# Fitting a nanobody to archaeal ribosomal protein S8

This site on archaeal 30S ribosomal protein S8 mixes acidic and basic side chains with exposed backbone. Water already satisfies such groups, so a binder must replace the hydrogen bonds it displaces while keeping like charges apart.

Target sequence: MDILSDALNIIRVHKNAGKSECRVHSNKITGEVLKIMQREGYIGQFEQVTEGPSVYFVVKDIGPINDCGTIKPRAPLKAVDVSKAEEQYLPSKDFGVLIITTPKGIVTNKEIKDLKSGGRLVAFIY

Starting nanobody: QVQLQESGGGLVQPGGSLRLSCAASGSNIRYDRMGWYRQAPGKQREQVATIYGSGRTKYADSVKGRFTISRDNAKNTVYLQMNSLKPEDTAVYYCNAIAFRPGQDDTESWGQGTQVTVSS

Predicted complex (target, then binder):
Amino acid sequence: MDILSDALNIIRVHKNAGKSECRVHSNKITGEVLKIMQREGYIGQFEQVTEGPSVYFVVKDIGPINDCGTIKPRAPLKAVDVSKAEEQYLPSKDFGVLIITTPKGIVTNKEIKDLKSGGRLVAFIY
Amino acid sequence: QVQLQESGGGLVQPGGSLRLSCAASGSNIRYDRMGWYRQAPGKQREQVATIYGSGRTKYADSVKGRFTISRDNAKNTVYLQMNSLKPEDTAVYYCNAIAFRPGQDDTESWGQGTQVTVSS
């Protein structure tokens, strides 16, 4: 299981248990996903913490998340197919976010519409 | 860098309504985190309403059911509809934007504020 998948599962489980804080292993893509989640108000602040050889993110104030997870495989997403992916992975096209990698960086389903670029689906949060 | 200008403030009787506008220029705000904050004299600035890039909204408990935040991307403008106004809503209201762009640092912008006064 990869670090991002573990991190989103930990967040989901902690939210379902009524806990407001959790720790997840750090890597580059997990940090980028957490930043989007923070920007969209699904989590509060998160901090990188080093404990010996291990690096973690401490995620605070887990917000109103109904579900989240990785999308596997990281399927190619053509620009014309963004609305179809929204219907497939989100409860409705205007509820929640998809996380997508592109050559210009990691973006949401709303932002990718302006880039007119394809990418790869990574995760959903709603 | 986005520049924000509030308008629509004024004096209103209790129970009345106002609609605040926050016009953005210099950059589009389509996917930015936008919000309204207020500050009464001698008090700390407090969050009133937020609209996220996804369209999701969040309100302070004191204004839930009375205030509505919205965004008009065609006009590059955010609104705060304030109904059933109370004297305790009296404050300077500020518009806030937090812009996220791929590969760039987040930026935060504030407007100059607009006065709302609710009194008999």
């Amino acid at each position: 299981m990869d670090i991002l998948s573990d991190a989103l599962n930990i967040i989901r489980v902690h939210k379902n248990a009524g806990k407001s804080e959790c720790r997840v292993h750090s890597n580059k893509i997990t940090g980028e996903v957490l930043k989007i989640m923070q920007r969209e108000g699904y989590i509060g602040q998160f901090e990188q913490v080093t404990e010996g050889p291990s690096v973690y993110f401490v995620v605070k104030d887990i917000g109103p998340i109904n579900d989240c997870g990785t999308i596997k495989p990281r399927a190619p997403l053509k620009a014309v197919d963004v609305s179809k992916a929204e219907e497939q992975y989100l409860p409705s096209k205007d509820f929640g976010v998809l996380i997508i990698t592109t050559p210009k960086g990691i973006v949401t389903n709303k932002e990718i519409k302006d880039l007119k670029s394809g990418g790869r689906l990574v995760a959903f949060i709603y | 860098q986005v520049q924000l200008q509030e308008s629509g403030g004024g004096l209103v009787q209790p129970g009345g309504s106002l609609r605040l506008s926050c016009a953005a220029s210099g950059s589009n705000i389509r996917y930015d985190r936008m919000g309204w904050y207020r500050q009464a004299p001698g008090k700390q600035r407090e969050q009133v309403a937020t609209i996220y890039g996804s369209g999701r909204t969040k309100y302070a408990d004191s204004v839930k059911g009375r205030f509505t935040i919205s965004r008009d991307n065609a006009k590059n403008t955010v609104y705060l509809q304030m109904n059933s106004l109370k004297p305790e809503d009296t404050a300077v209201y500020y518009c806030n934007a937090i812009a996220f762009r791929p590969g760039q640092d987040d930026t935060e912008s504030w407007g100059q504020g607009t006065q709302v006064t609710v009194s008999s």

All structures, and all verdicts on binding, are computed rather than measured. Each trial mutates the parent sequence, meaning the best design so far. Numbering runs sequentially along each chain, without an antibody scheme.

## 1. Position 31

We begin with Y to A at position 31, in CDR1. The prediction is enhanced binding.

Y31 lies against target K110, E111 and D114, hydrogen bonding to D114 and the K110 backbone. Alanine keeps only the packing against K110 and E111, but binder N28 now bonds to D114, and binder R30 reaches target K110 and K113. The smaller residue may let its neighbors settle closer. A31 carries forward.

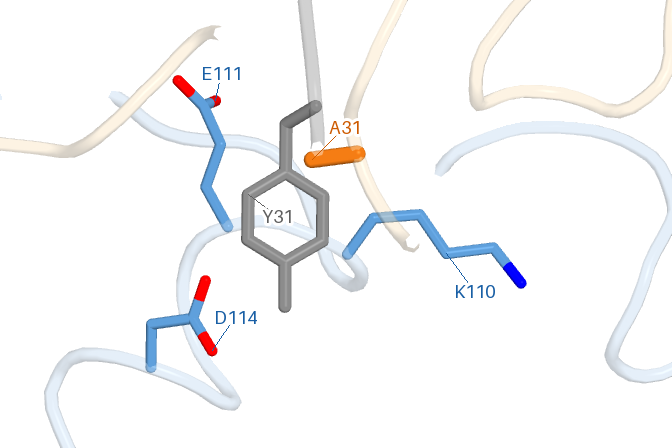
Y to A at position 31, with the old side chain gray, the new one orange, and target K110, E111 and D114 blue. Here and below, any dashes link polar atoms that lie close in one sampled model; the discussion ignores those that don't recur across predictions.

## 2. Positions 30, 33 and 100

For R to I at position 30, R to Q at position 33 and F to S at position 100, the predicted outcome against the parent sequence is a large loss.

Binder R30 forms a salt bridge with target D114, while binder R33 and F100 engage target R39. The variant has no reliable placement, and the three effects cannot be separated.

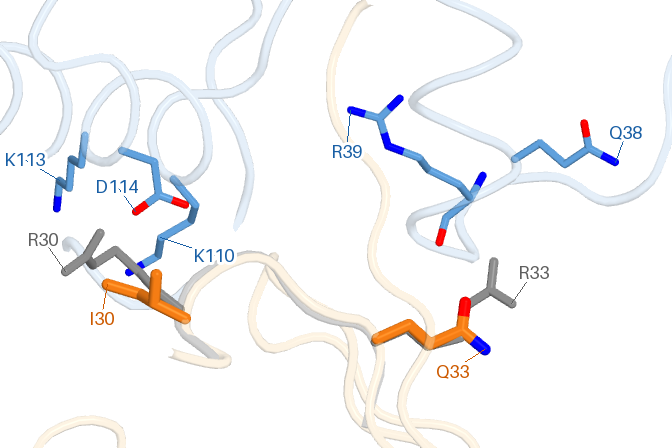
R to I at position 30 and R to Q at position 33, near target R39 and D114.

## 3. Position 52

With Y to R at position 52, in CDR2, modelled binding deteriorates sharply.

The tyrosine rests on target R39, E40 and G41. With arginine, no convincing complex emerges, perhaps because a flexible cation beside R39 is a poor substitute for a flat ring.

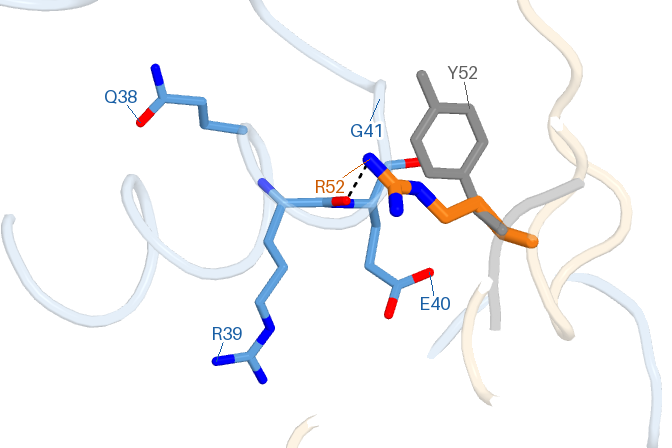
Y to R at position 52, beside target R39, E40 and G41.

## 4. Positions 54 and 101

Next come S to V at position 54 and R to I at position 101. The prediction is greatly reduced binding.

S54 hydrogen bonds to target E40, Y42 and G96, whereas binder R101 only grazes target D114. Valine replaces a hydroxyl with branched bulk, a plausible problem, but the pair yields no dependable structure to check.

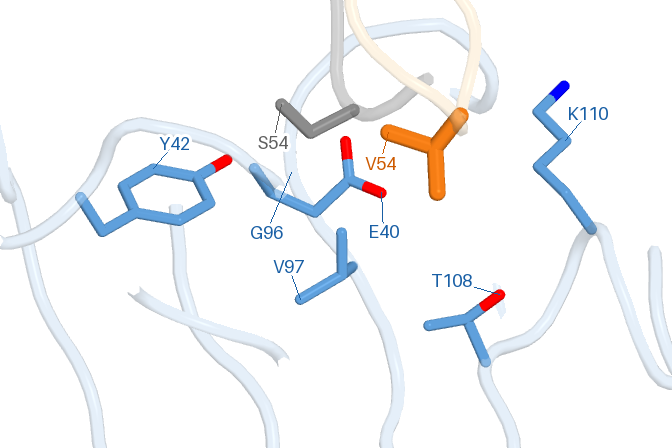
S to V at position 54, among target E40, Y42 and G96.

## 5. Positions 100 and 106

For F to Y at position 100 and D to N at position 106, both in CDR3, the computed outcome is a gain.

Either ring leans on target R39, and neither residue at binder position 106 holds a steady contact, so the contacts leave the gain unexplained. Both mutations join the parent sequence.

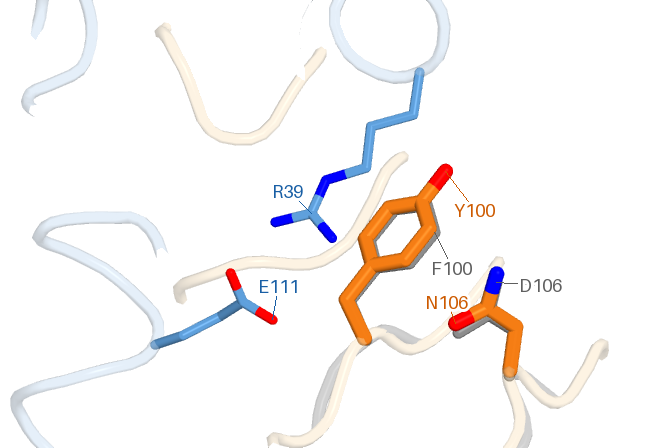
F to Y at position 100 and D to N at position 106, with target R39 and E111.

## 6. Positions 33, 53 and 54

With R to T at position 33, G to N at position 53 and S to T at position 54, predicted binding falls steeply.

The binder shifts, and its T33 and N53 meet target R39. T54 keeps the backbone bond to target E40 but loses serine's contacts with target Y42 and G96. Added bulk in CDR2 may displace the loop.

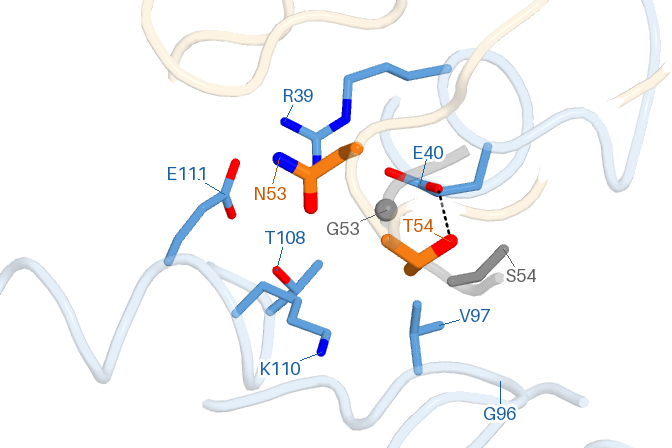
G to N at position 53 and S to T at position 54, near target R39, E40 and G96.

## 7. Position 52

Y to R at position 52 returns, now in the updated parent sequence. The prediction is again much weaker binding.

The ring's packing on target R39, E40 and G41 gives way to no credible arrangement, suggesting that the CDR3 mutations cannot compensate.

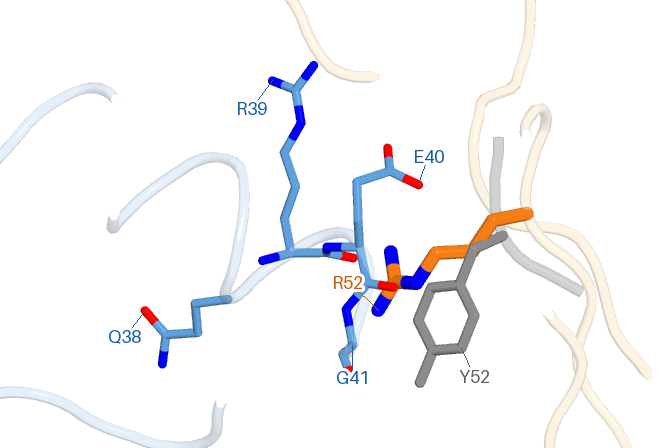
Y to R at position 52, overlaid on the earlier pose beside target R39, E40 and G41.

## 8. Position 54

For S to R at position 54, the expected outcome is a large loss.

Serine tucks against target Y42 and G96 and bonds to target E40. The arginine variant cannot be placed reliably. Although its charge complements E40, it is probably too long for this space.

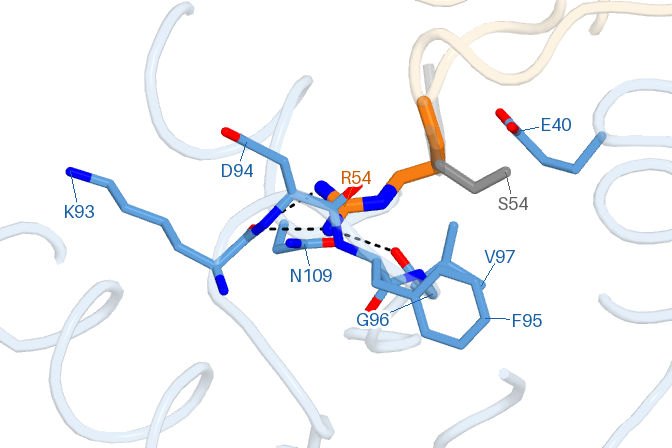
S to R at position 54, near target E40, G96 and V97.

## 9. Positions 100 and 107

With Y to F at position 100 and T to I at position 107, computed binding deteriorates greatly.

F100 still touches target R39 and adds E111, while binder position 107 has no steady contact before or after. Farther off, CDR1 loses contacts with target K110, K113 and D114. That loosening may matter, but its cause is unclear.

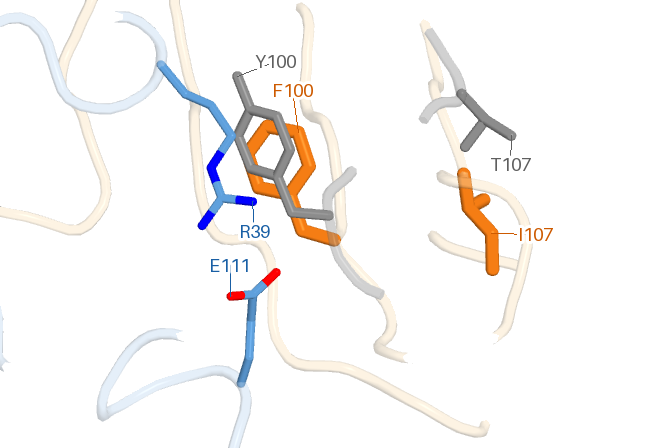
Y to F at position 100 and T to I at position 107, with target R39 and E111.

## 10. Positions 52, 56 and 100

This trial combines Y to E at position 52, R to Y at position 56 and Y to D at position 100. The prediction is far weaker binding.

Rings that cover target R39 become carboxylates, and the arginine that bonds to the target G41 backbone disappears. No trustworthy complex results. Repulsion between binder E52 and target E40 may contribute.

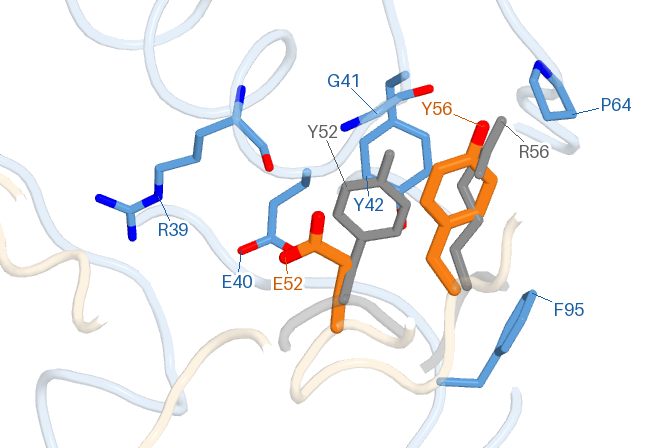
Y to E at position 52 and R to Y at position 56, overlaid on the earlier pose near target E40, G41 and P64.

## 11. Positions 30 and 56

For R to W at position 30 and R to V at position 56, the modelled outcome is a loss.

W30 merely brushes target D114, giving up the salt bridge. V56 preserves packing on target G41, Y42 and P64 but cannot make arginine's bond to the G41 backbone. Either polar contact could account for the decline.

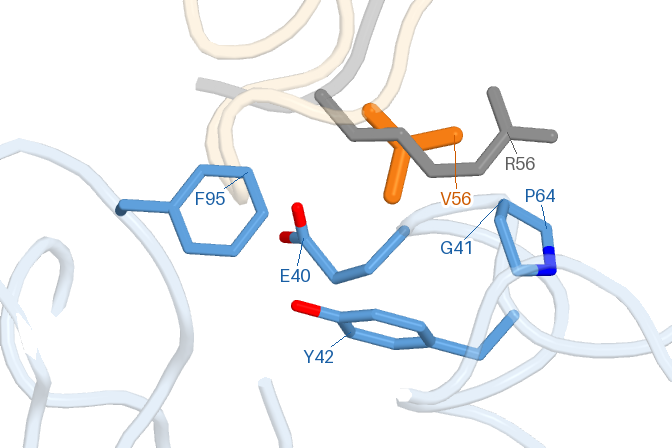
R to V at position 56, against target G41, Y42 and P64.

## 12. Positions 30 and 33

With R to W at position 30 and R to Y at position 33, binding is expected to worsen greatly.

In a shifted pose, W30 lies on target V107, E111 and L115, and Y33 on target R39. Target D114 loses its links to binder positions 28 and 30, which the new packing apparently fails to repay.

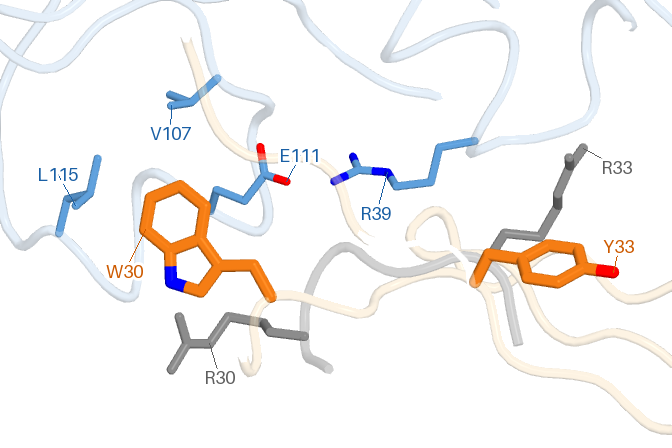
R to W at position 30 and R to Y at position 33, with the old binder overlaid on the new pose near target R39 and L115.

## 13. Positions 52, 54 and 102

Here we examine Y to W at position 52, S to N at position 54 and P to A at position 102. The prediction is sharply reduced binding.

These enlarge the residues beside target E40 and remove a proline resting on target V107, E111 and L115. With no reliable structure and three simultaneous mutations, none can be singled out.

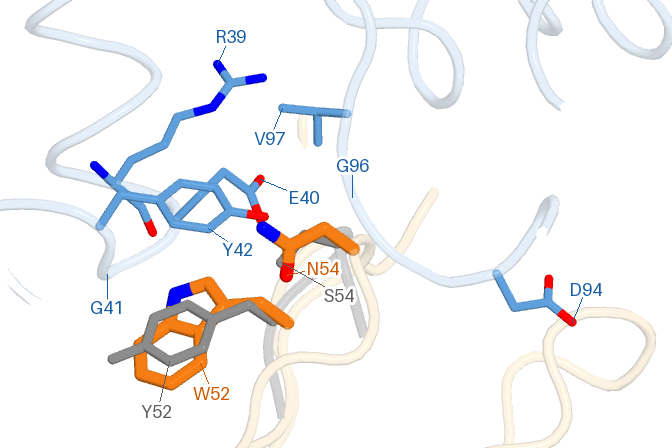
Y to W at position 52 and S to N at position 54, overlaid on the earlier pose near target E40 and G96.

## 14. Positions 100 and 102

For Y to H at position 100 and P to E at position 102, the predicted outcome is a heavy loss.

The variant finds no clear placement. Histidine offers target R39 a smaller ring, and glutamate brings negative charge to where proline touches target E111. Either could hurt.

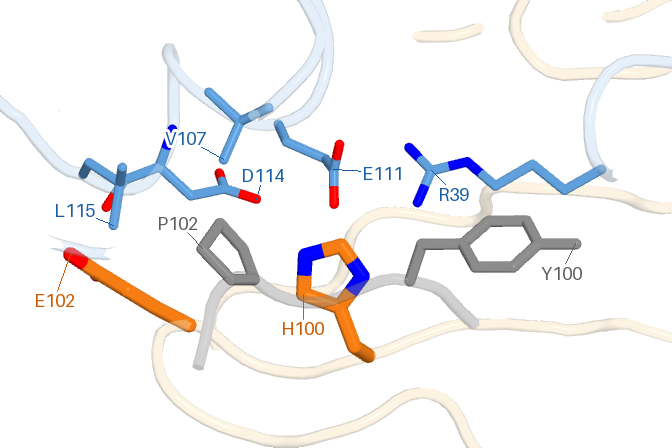
Y to H at position 100 and P to E at position 102, overlaid on the earlier pose near target R39 and E111.

## 15. Positions 31, 54 and 55

With A to Y at position 31, S to N at position 54 and G to N at position 55, predicted binding improves.

The pose shifts. Y31 regains its bond to target D114, and its backbone bonds to target R39. N54 still bonds to target E40 and G96 and now touches V97. N55 bonds to target K110, where glycine made almost no contact.

The contacts that binder N28 and R30 gained in trial 1 disappear, so the preference at position 31 seems to depend on context. All three mutations carry forward and share the credit.

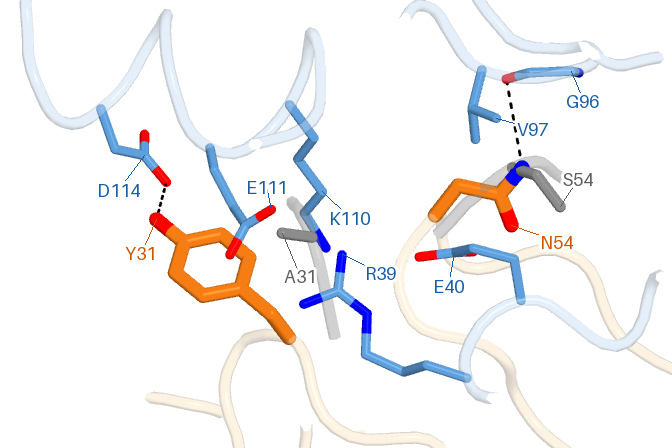
A to Y at position 31 and S to N at position 54, with target E40, G96, K110 and D114.

## 16. Position 31

Now consider Y to F at position 31. The prediction is greatly reduced binding.

Phenylalanine retains the packing but lacks the hydroxyl that bonds to target D114. CDR2 also loses bonds to target K110 and G96. A ring here seems to need that polar anchor.

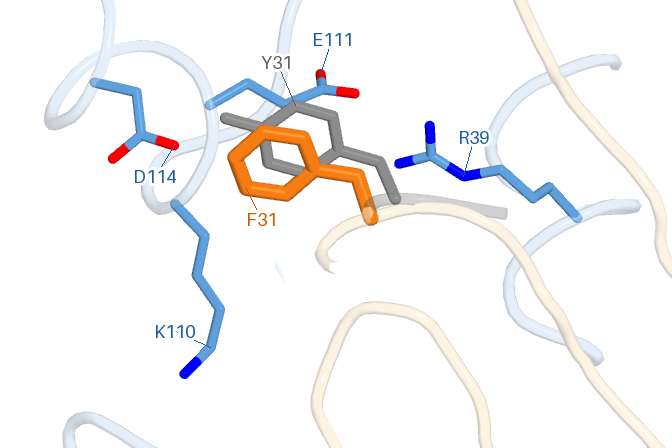
Y to F at position 31, beside target K110, E111 and D114.

## 17. Positions 54 and 98

For N to S at position 54 and I to P at position 98, the computed outcome is a large loss.

Serine removes the amide bonded to target G96, yet earlier parent sequences accommodate it. Binder I98 hardly reaches target Q38 and R39, so proline may instead distort the base of CDR3. No dependable pose is available to confirm this.

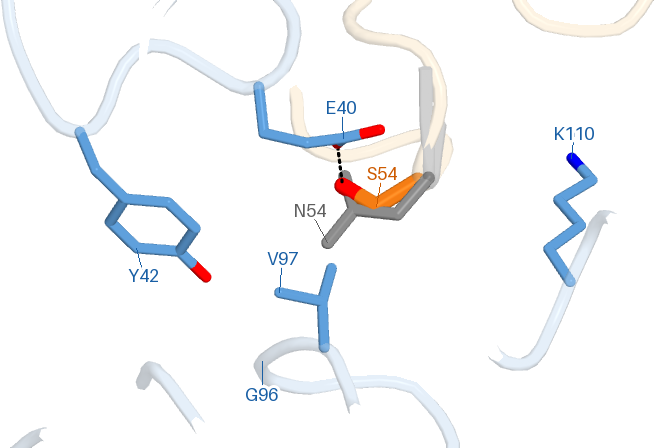
N to S at position 54, near target E40, G96 and V97.

## 18. Positions 53, 98 and 105

With G to F at position 53, I to Q at position 98 and D to Y at position 105, modelled binding deteriorates severely.

The G53 backbone bonds to target E40 and K110, whereas binder I98 and D105 only skim the surface. No convincing complex forms, possibly because phenylalanine crowds that close approach.

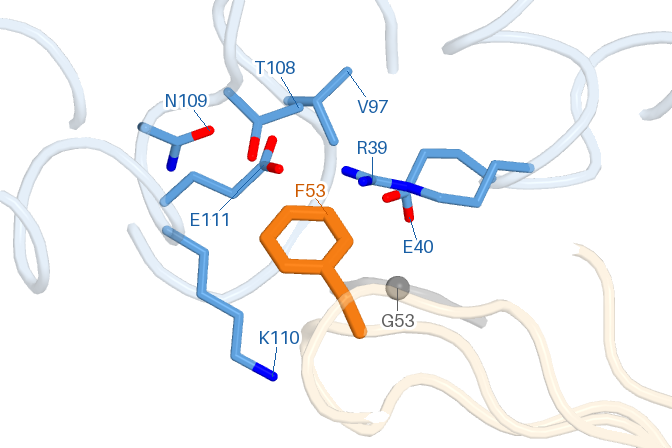
G to F at position 53, overlaid on the earlier pose near target E40 and K110.

## What the target wants

The best design comes from trial 15 and is predicted to bind far better than the start. It carries N54, N55, Y100 and N106, with Y31 restored.

Final sequence: QVQLQESGGGLVQPGGSLRLSCAASGSNIRYDRMGWYRQAPGKQREQVATIYGNNRTKYADSVKGRFTISRDNAKNTVYLQMNSLKPEDTAVYYCNAIAYRPGQDNTESWGQGTQVTVSS

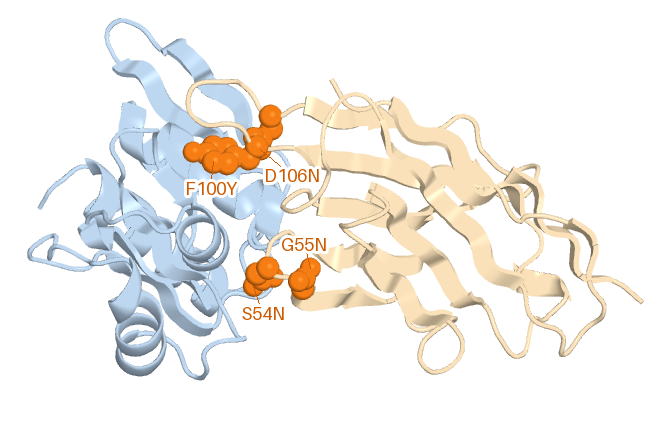
The final complex, with the target pale blue, the binder pale orange and side chains that differ from the start as orange spheres.

In CDR1, the predictions favor polar partners for target D114: arginine at position 30 and, in the final pose, tyrosine at 31. Binder R33 engages target Q38 and R39.

In CDR2, they favor tyrosine at 52 over target E40 and G41, glycine at 53, and a compact polar residue at 54. Binder N55 bonds to target K110, and binder R56 to the target E40 backbone.

In CDR3, Y100 packs against target K35, I36 and R39 and bonds to target E32, while N106 bonds to target K35 and Q38. Neither mutation is tested alone.

The clearest things to avoid are arginine at binder position 52 or 54 and phenylalanine at 31. Combined mutations also caution against bulk at 53, proline at 98 and replacing P102. Overall, the predictions favor close packing secured by hydrogen bonds over added hydrophobic bulk.